# Side-chain replacements in a minibinder against a bacterial hemerythrin-like protein

The starting design was a 65-residue minibinder with three helices, set against a bacterial hemerythrin-like domain-containing protein.

Target: MRHPSLILLSHDHHHGLALALRCRKQALGRIKPMGVQGLEERAKEVREFFANNLERHFQAEEEILFPLIRSYAAESHPVIEDLLKEHQRIRREMARLEEKASLAKILFDLGDLLERHIRREERELFPLFEKYAAPAEAEKIKEEVEKILAGRNPKSKI

Starting design: MKTKKEKEDEKEIKKKKKEVISIIKKMKKENGSVSDKEMDAVASKIFYDVPADPYYEVEIEVDKL

A model of the two together, with the target as the first chain:
């Protein structure tokens, strides 16, 4: 079962995997509404998920979780490097959702990227935290992650 | 090699997957369809502490219905 400090991040992953599948289905014309209307509705859903969930999710990973896991295990370094590049790519893809002529391809590729990204975190990275985190440190990390996900970043005020 | 805890977790995850699929099947039968939001609500409650991969497998199975 997933460690309590990771549960809220893993909930974003549940929704993200479901969204990634819908993006690929939409791009292939396998989910209604079809055509341009369906593509634009899916793009809106992606932008909302990014704004409501992924922005703070990425922040919590980049500021709290990834630095900690990196300190635990050298084998995490190449994985974290790739995941950080994928965060940047996902951020860049948000602007491309306005490109109507390529929208089906953009949604398909983004759905593929998001699925692969989430699966690496769930399968390769989160287990390293669960193996190595000391109980007191895990509780502190839980608090910091939950604070960021709730939108209370002290350094972002004012 | 899997530990005793890992084997117990796998059994519990399998049970939770069957429960979610059963609920979604019932909702489809009674209402004709299940929205993505309705499915997410059911799965999120039952899968509260389950890794994201088992949830994605349920989504694929439900899609075949």
């Amino acid at each position: 079962m997933r460690h309590p400090s990771l549960i809220l991040l893993s909930h974003d992953h549940h929704h993200g995997l479901a969204l990634a599948l819908r993006c690929r289905k939409q791009a292939l014309g396998r989910i209604k509404p079809m055509g341009v209307q369906g593509l634009e509705e899916r793009a809106k859903e992606v932008r909302e998920f990014f704004a409501n969930n992924l922005e703070r999710h990425f922040q919590a990973e980049e500021e709290i979780l990834f630095p900690l896991i990196r300190s635990y295990a050298a084998e995490s370094h190449p994985v974290i490097e790739d995941l950080l590049k994928e965060h940047q790519r996902i951020r860049r893809e948000m602007a491309r959702l306005e490109e109507k002529a390529s929208l089906a391809k953009i949604l398909f590729d983004l759905g593929d990227l998001l699925e692969r990204h989430i699966r690496r975190e769930e399968r390769e990275l989160f287990p390293l935290f669960e193996k190595y985190a000391a109980p007191a440190e895990a509780e502190k990390i839980k608090e910091e992650v939950e604070k960021i996900l709730a939108g209370r970043n002290p350094k972002s005020k004012i | 090699m899997k530990t005793k805890k890992e084997k117990e977790d796998e059994k519990e995850i399998k049970k939770k997957k069957k429960e979610v699929i059963s609920i979604i099947k019932k909702m489809k039968k009674e209402n004709g369809s299940v929205s993505d939001k309705e499915m997410d609500a059911v799965a999120s409650k039952i899968f509260y502490d389950v890794p994201a991969d088992p949830y994605y497998e349920v989504e694929i199975e439900v899609d075949k219905l």

Binder helix 3 lay along the target's helices, with A52 near target H13, H14 and E122, and Y55 and Y56 against a patch including target A18, L17 and L21. The preceding loop, binder residues 48 to 51, met target M1, R2, I7, H11 and H14, partly through backbone hydrogen bonds. Binder helix 1 touched target M1, while binder D36, D53 and D63 formed salt bridges.

All structures were computed, and every effect reflects a prediction model's rating of the interface, not a measurement. Each design was built on, and compared with, the incumbent, meaning the best design up to that point.

## Design 1: K16Y+A52S

K16Y+A52S scored far below the starting design. In helix 1, K16 had only grazed target M1, whereas A52 had rested against target H13, H14 and E122. Serine may have been too polar for that close fit, or tyrosine too bulky, but the variant could not be placed reliably enough to tell.

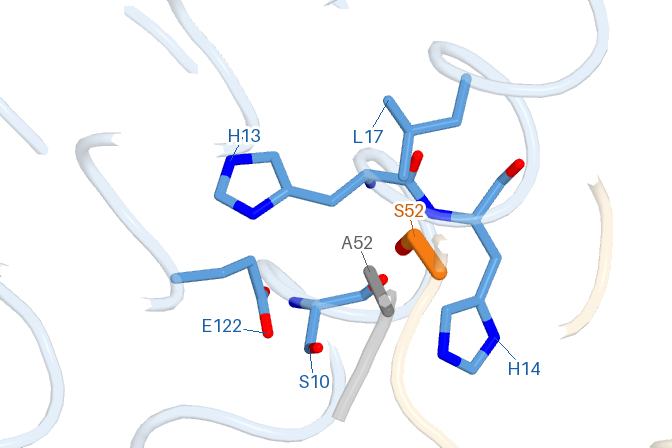
A52S, laid onto the earlier pose, is shown near target H13, H14 and E122, with the old side chain gray, the new one orange and target residues blue. Each close-up shows one of several predicted models, with close polar atoms joined by dashes; the description keeps to bonds found in a majority of the models.

## Design 2: F47T+D49F

The predicted effect of F47T+D49F was negative. F47, in helix 2, had made only a glancing contact with target H14. Loop residue D49 had lain against target M1 and shared a backbone hydrogen bond with target R2. No dependable pose emerged to show what moving the aromatic bulk had done.

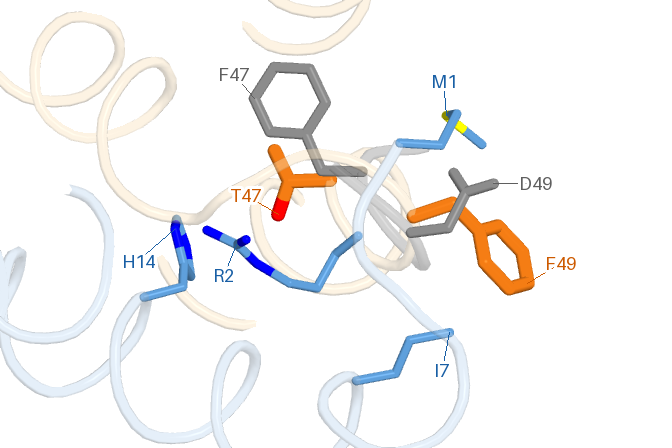
D49F and F47T are shown with target M1, R2, I7 and H14.

## Design 3: F47S+Y48V

F47S+Y48V also scored below the incumbent, with its placement uncertain. Two neighboring rings were removed, including that of Y48, which had covered target I7 and H11. A short, branched valine would probably cover less of that surface.

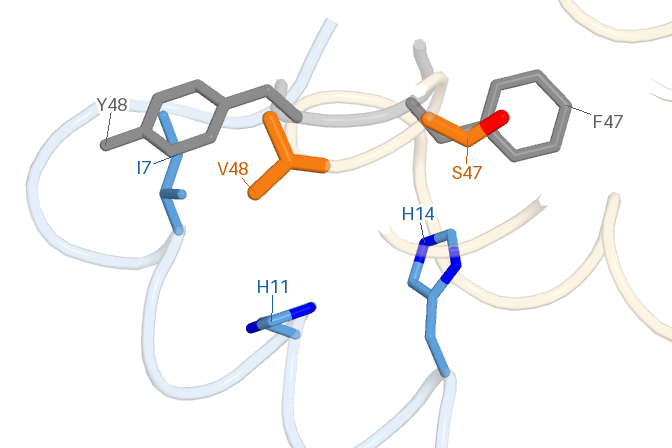
Y48V and F47S appear with target I7, H11 and H14.

## Design 4: D49S+A52K

For D49S+A52K, the predicted effect was strongly negative. Lysine might seem a natural partner for target E122, but alanine had already sat close to that residue, and the positive target R119 and R123 were nearby. Crowding or repulsion was plausible, although the pose was unresolved and serine 49 may have contributed.

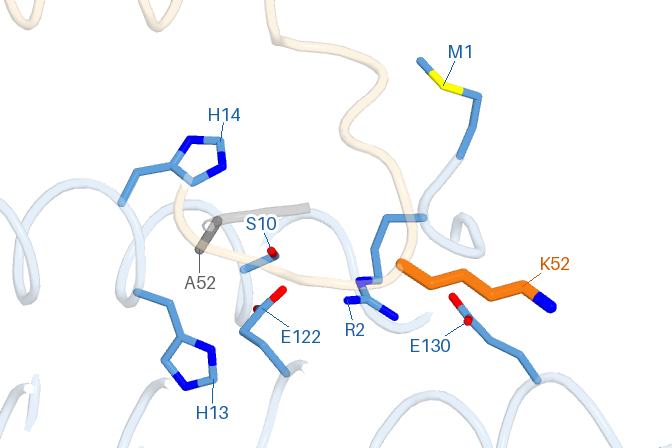
A52K is laid onto the earlier pose near target H13, H14 and E122.

## Design 5: D9F+F47T

D9F+F47T came in below the incumbent and gave no trustworthy pose. D9, in helix 1, had hydrogen-bonded to the backbone of target M1, which a phenylalanine side chain cannot do. All three designs lacking F47 had now lost despite its slight target contact, so it may have supported the binder's own fold.

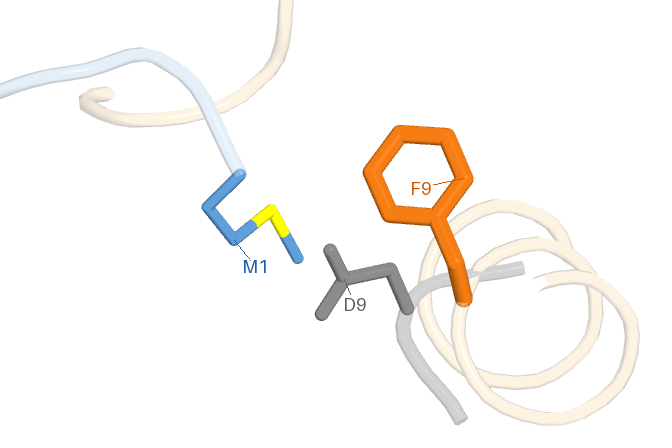
D9F is shown beside target M1.

## Design 6: Y55F+Y56F

Y55F+Y56F scored above the starting design and became the incumbent. Both helix 3 rings lost their hydroxyl groups. Position 55 kept target H14 but let go of target A18. Y56 had contacted target L17, L21, E115 and R119 and hydrogen-bonded to target R24 and E115, whereas F56 settled against target L17, A18 and L21.

Purely nonpolar rings may have suited this patch well enough to outweigh the lost bonds. Elsewhere, the backbone of binder A52 gained a hydrogen bond to target S10, and binder D36 left target R22.

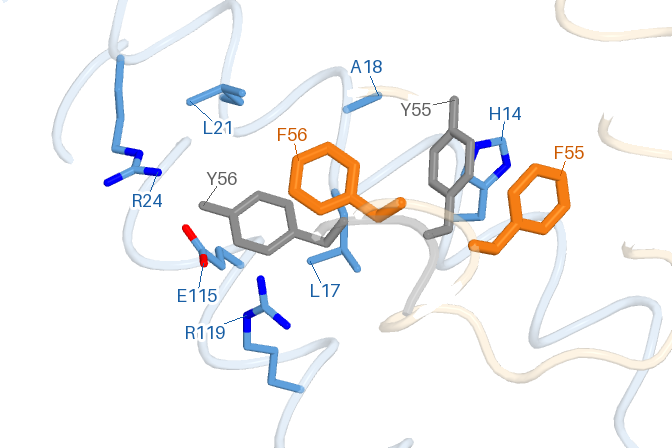
Y56F and Y55F are shown with target H14, L17, A18, L21, R24 and E115.

## Design 7: K11E+D49H

K11E+D49H had a negative predicted effect. Position 11, in helix 1, made no lasting target contact with either charge. H49 retained the backbone bond to target R2 and exchanged packing on target M1 for I7, while binder F56 lost target A18. These small shifts offered no clear explanation.

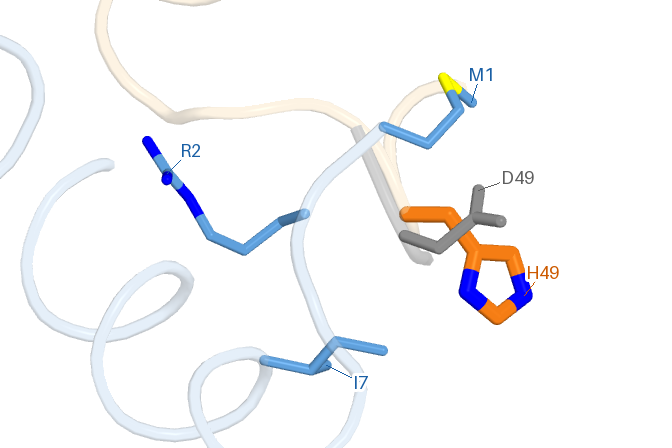
D49H appears with target M1, R2 and I7.

## Design 8: I13E+F47W

I13E+F47W fell far below the incumbent, and no reliable pose was found. I13 had offered target M1 a nonpolar surface from helix 1, a role poorly suited to charged glutamate. F47 had no regular target contact, but the larger tryptophan could have disturbed packing within the binder.

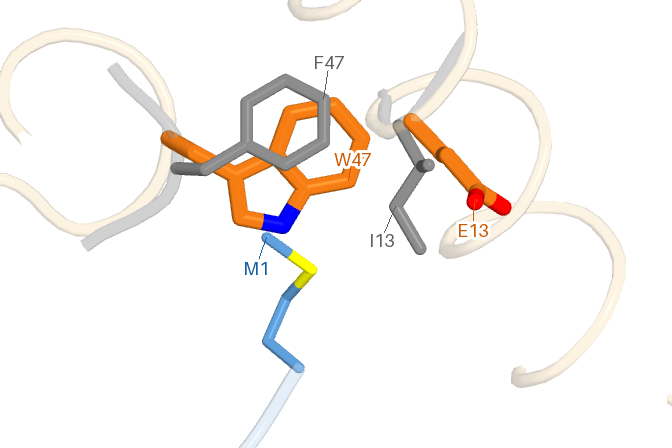
I13E and F47W are laid onto the earlier pose near target M1.

## Design 9: I13F+F55Q

The predicted effect of I13F+F55Q was large and negative. Position 13, beside target M1, stayed nonpolar but grew, and a flexible amide replaced the ring against target H14. Either could have spoiled the fit, and the uncertain pose left the question open.

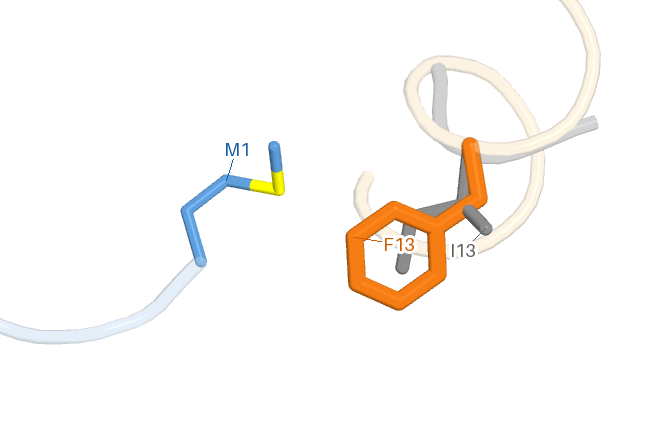
I13F is laid onto the earlier pose beside target M1.

## Design 10: D49A+F55L

D49A+F55L scored below the incumbent. A49 kept the backbone bond to target R2 but no longer leaned on target M1, and L55 did not maintain the contact with target H14. The binder shifted, pulling F56 off target L17 and A18 and breaking the bridge from D53 to target R119. New polar contacts from helix 2 apparently did not compensate, suggesting that a flat ring at 55 helped seat helix 3.

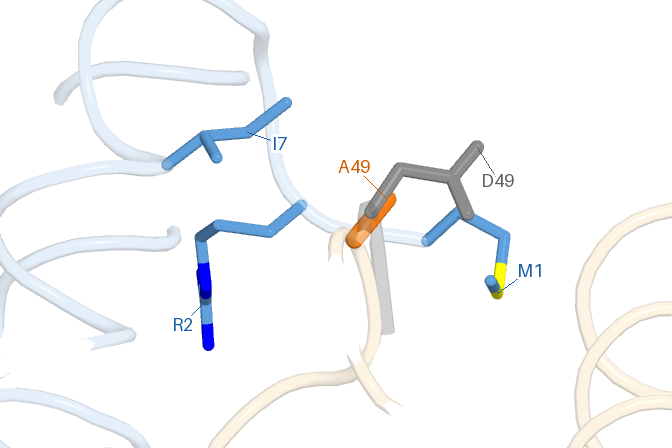
D49A is shown with target M1, R2 and I7.

## Design 11: D40E+D63Q

With D40E+D63Q, the predicted effect was strongly positive, and both replacements joined Y55F+Y56F in the new incumbent. In helix 2, D40 had hydrogen-bonded to target H15. One carbon longer, E40 kept that bond, packed against target H15 and A18, and reached target R22 to form a salt bridge.

In helix 3, D63 had no persistent contact in the previous incumbent, but Q63 lay against target L21 and hydrogen-bonded to target K25. Binder D36 also engaged target R22, K25 and I31, although binder A52 lost target S10, H13 and H14. Extra reach at both positions probably helped, in shares that could not be separated.

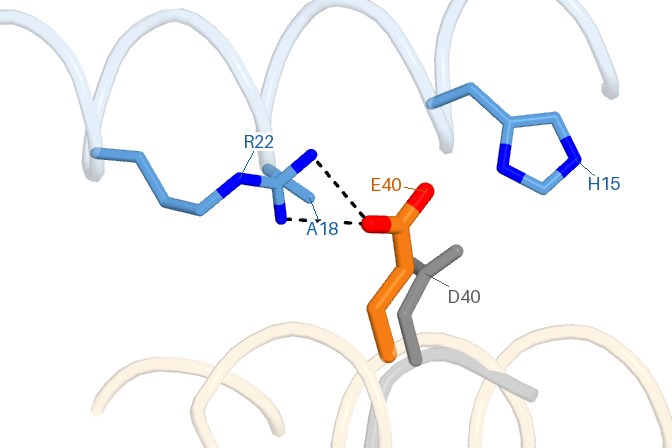
D40E is shown with target H15, A18 and R22, with the old binder laid onto the new pose.

## Design 12: A52E+F55Y

A52E+F55Y scored far below the new incumbent. E52 formed a salt bridge with target R123 but gave up alanine's packing and backbone bond with target E122, whose negative charge may have repelled it. Y55 moved from target H14 to A18 and L21. Binder Y48 also lost target H11, and binder D53 lost its bridge to target R119.

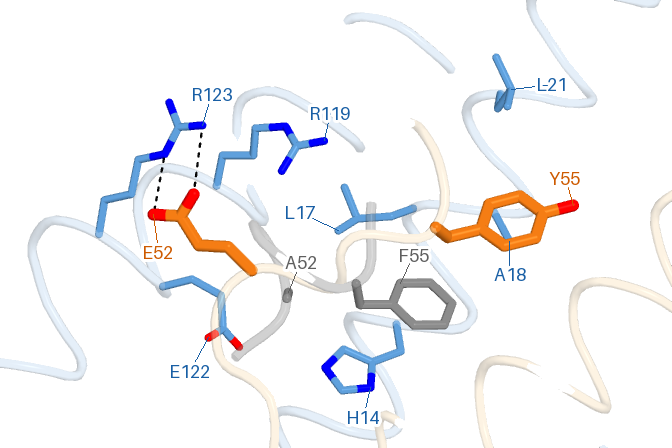
A52E and F55Y appear with target H14, A18, L21, E122 and R123.

## Design 13: A52V+F55H

A52V+F55H had a strongly negative predicted effect. V52 touched more of the target, namely H13, H14, L17 and E122, yet lost the backbone bond to E122. H55 still met target H14, though with a more polar ring, and binder Q63 lost its bond to target K25. Branched valine may have held the backbone away from its partner.

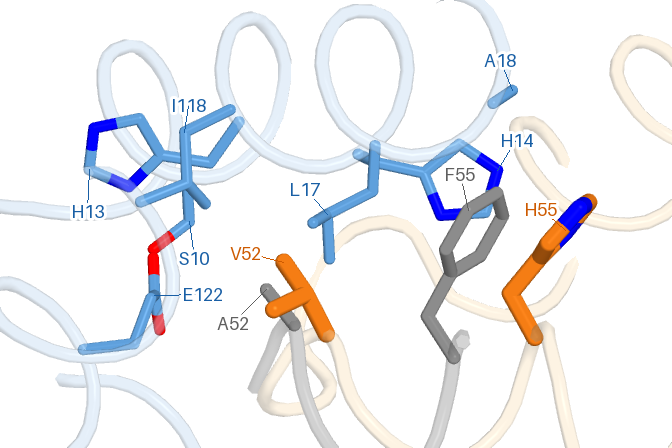
A52V and F55H are shown with target H13, H14, L17 and E122.

## Design 14: E40Q+F56H

E40Q+F56H landed below the incumbent. Neutral Q40 lost the salt bridge to target R22 and the hydrogen bond to target H15, and binder D36 disengaged from target R22, K25 and I31. In this incumbent, F56 spanned target L17, L21, E115 and R119, whereas H56 covered only target L17 and A18. Both the lost charge and the smaller, polar ring were plausible causes.

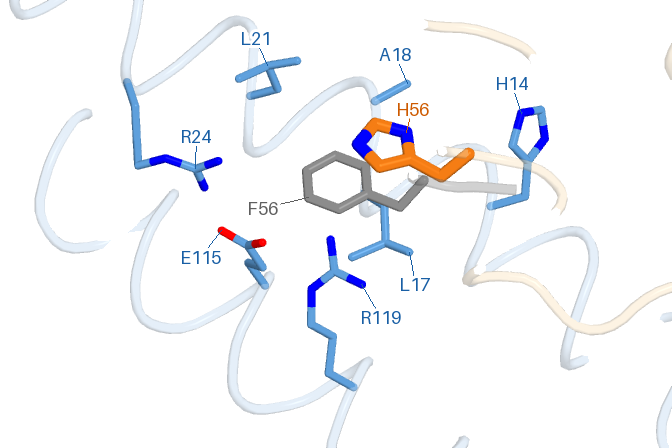
F56H is shown among target L17, A18, L21, E115 and R119.

## Design 15: P51S+F56L

The predicted effect was negative for P51S+F56L. Loop residue P51 had rested on target M1 and R2, while the more flexible serine only brushed the target. L56 kept target L17, E115 and R119 but missed L21, suggesting that leucine was too small to span the patch.

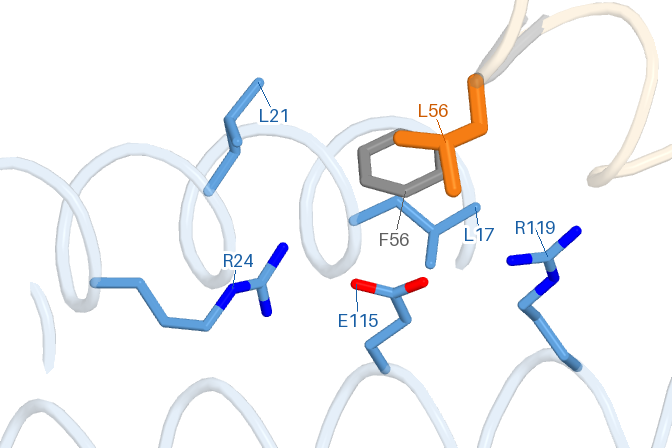
F56L appears with target L17, L21, E115 and R119.

## Design 16: Y48P+F56H

Y48P+F56H scored far below the incumbent. P48 lost the packing and backbone bond with target H11 and scarcely reached target I7, while H56 only skimmed target L21 and R119. Binder I13, K16 and P51 all left target M1. Proline restricts the backbone, so it may have reshaped the loop as well as removing a ring.

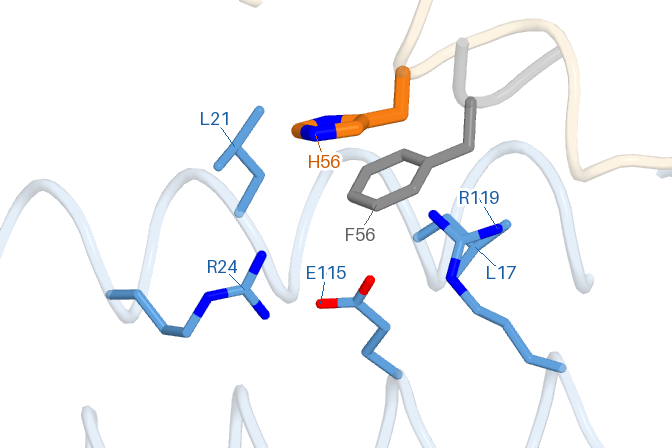
F56H is shown with target L17, L21, E115 and R119.

## Design 17: D49G+E59L

D49G+E59L scored above the incumbent and took its place. G49 preserved the backbone bond to target R2, which requires no side chain. In helix 3, E59 had made no sustained contact in the previous incumbent, whereas L59 packed against target A18 and L21.

Matching a nonpolar side chain to this nonpolar surface was a likely benefit, though glycine may also have eased the loop. The gain came even though binder K16 left target M1 and binder Y48 lost its backbone bond to target H11.

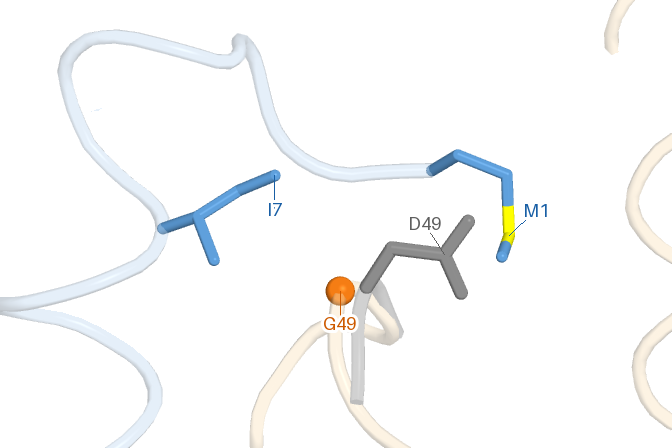
D49G is shown near target M1 and I7.

## Design 18: A52L+L59V

For A52L+L59V, the predicted effect was negative. L52 spread across target H13, H14, L17, I118, R119 and E122 but lost the backbone bond to E122, and binder F56 lost target E115 and R119. The shorter V59 left target A18 and hardly reached target L21. As with valine at 52, broader packing there did not bring a better prediction.

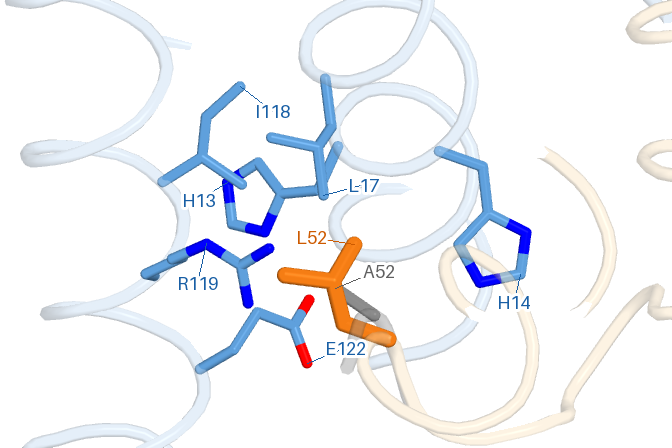
A52L appears among target H13, H14, L17, I118, R119 and E122.

## The resulting design

Design 17 was the best overall, carrying D40E+D49G+Y55F+Y56F+E59L+D63Q. It scored far above the start, and its interface was predicted with confidence.

Final sequence: MKTKKEKEDEKEIKKKKKEVISIIKKMKKENGSVSDKEMEAVASKIFYGVPADPFFEVLIEVQKL

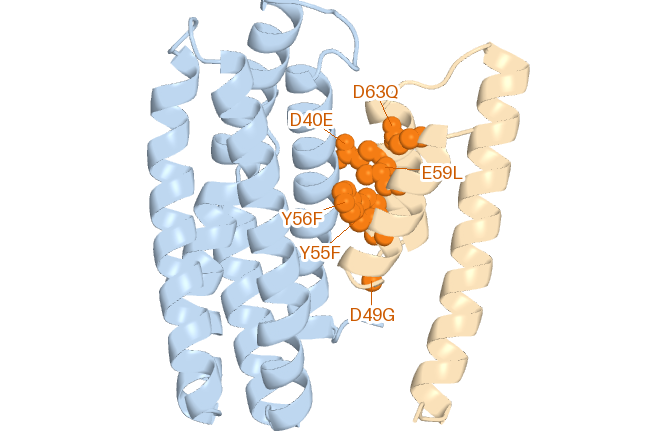
The whole final complex is shown with the target pale blue, the binder pale orange and the side chains that differ from the start as orange spheres.

## What this target wants from a binder

Because replacements came in pairs, the preferences at single positions remained inferences. On helix 3, the predictions favored phenylalanines at 55 and 56 and leucine at 59, covering target H14, L17, A18 and L21. Designs with smaller or more polar residues there fared worse. Position 52 appeared to need alanine, with its backbone bonded to target E122, since every design with a larger residue there lost.

Around that patch, the predictions favored polar side chains long enough to meet their partners: binder E40 for target H15 and R22, and binder Q63 for target K25. Binder D36 and D53 supplied further salt bridges, to target K25 and to target R119 and R123, respectively, and binder K37 paired with target E45.

In the loop, the favored arrangement had Y48 against target I7 and H11, backbone bonds from G49 and V50 to target R2 and H14, and P51 against target M1 and R2. The predictions also favored keeping binder D9 and I13 near target M1, and leaving binder F47 alone despite its minimal target contact. The main things they counted against were added bulk or charge at 52, loss of the rings at 48, 55 and 56, and loss of the charge at 40.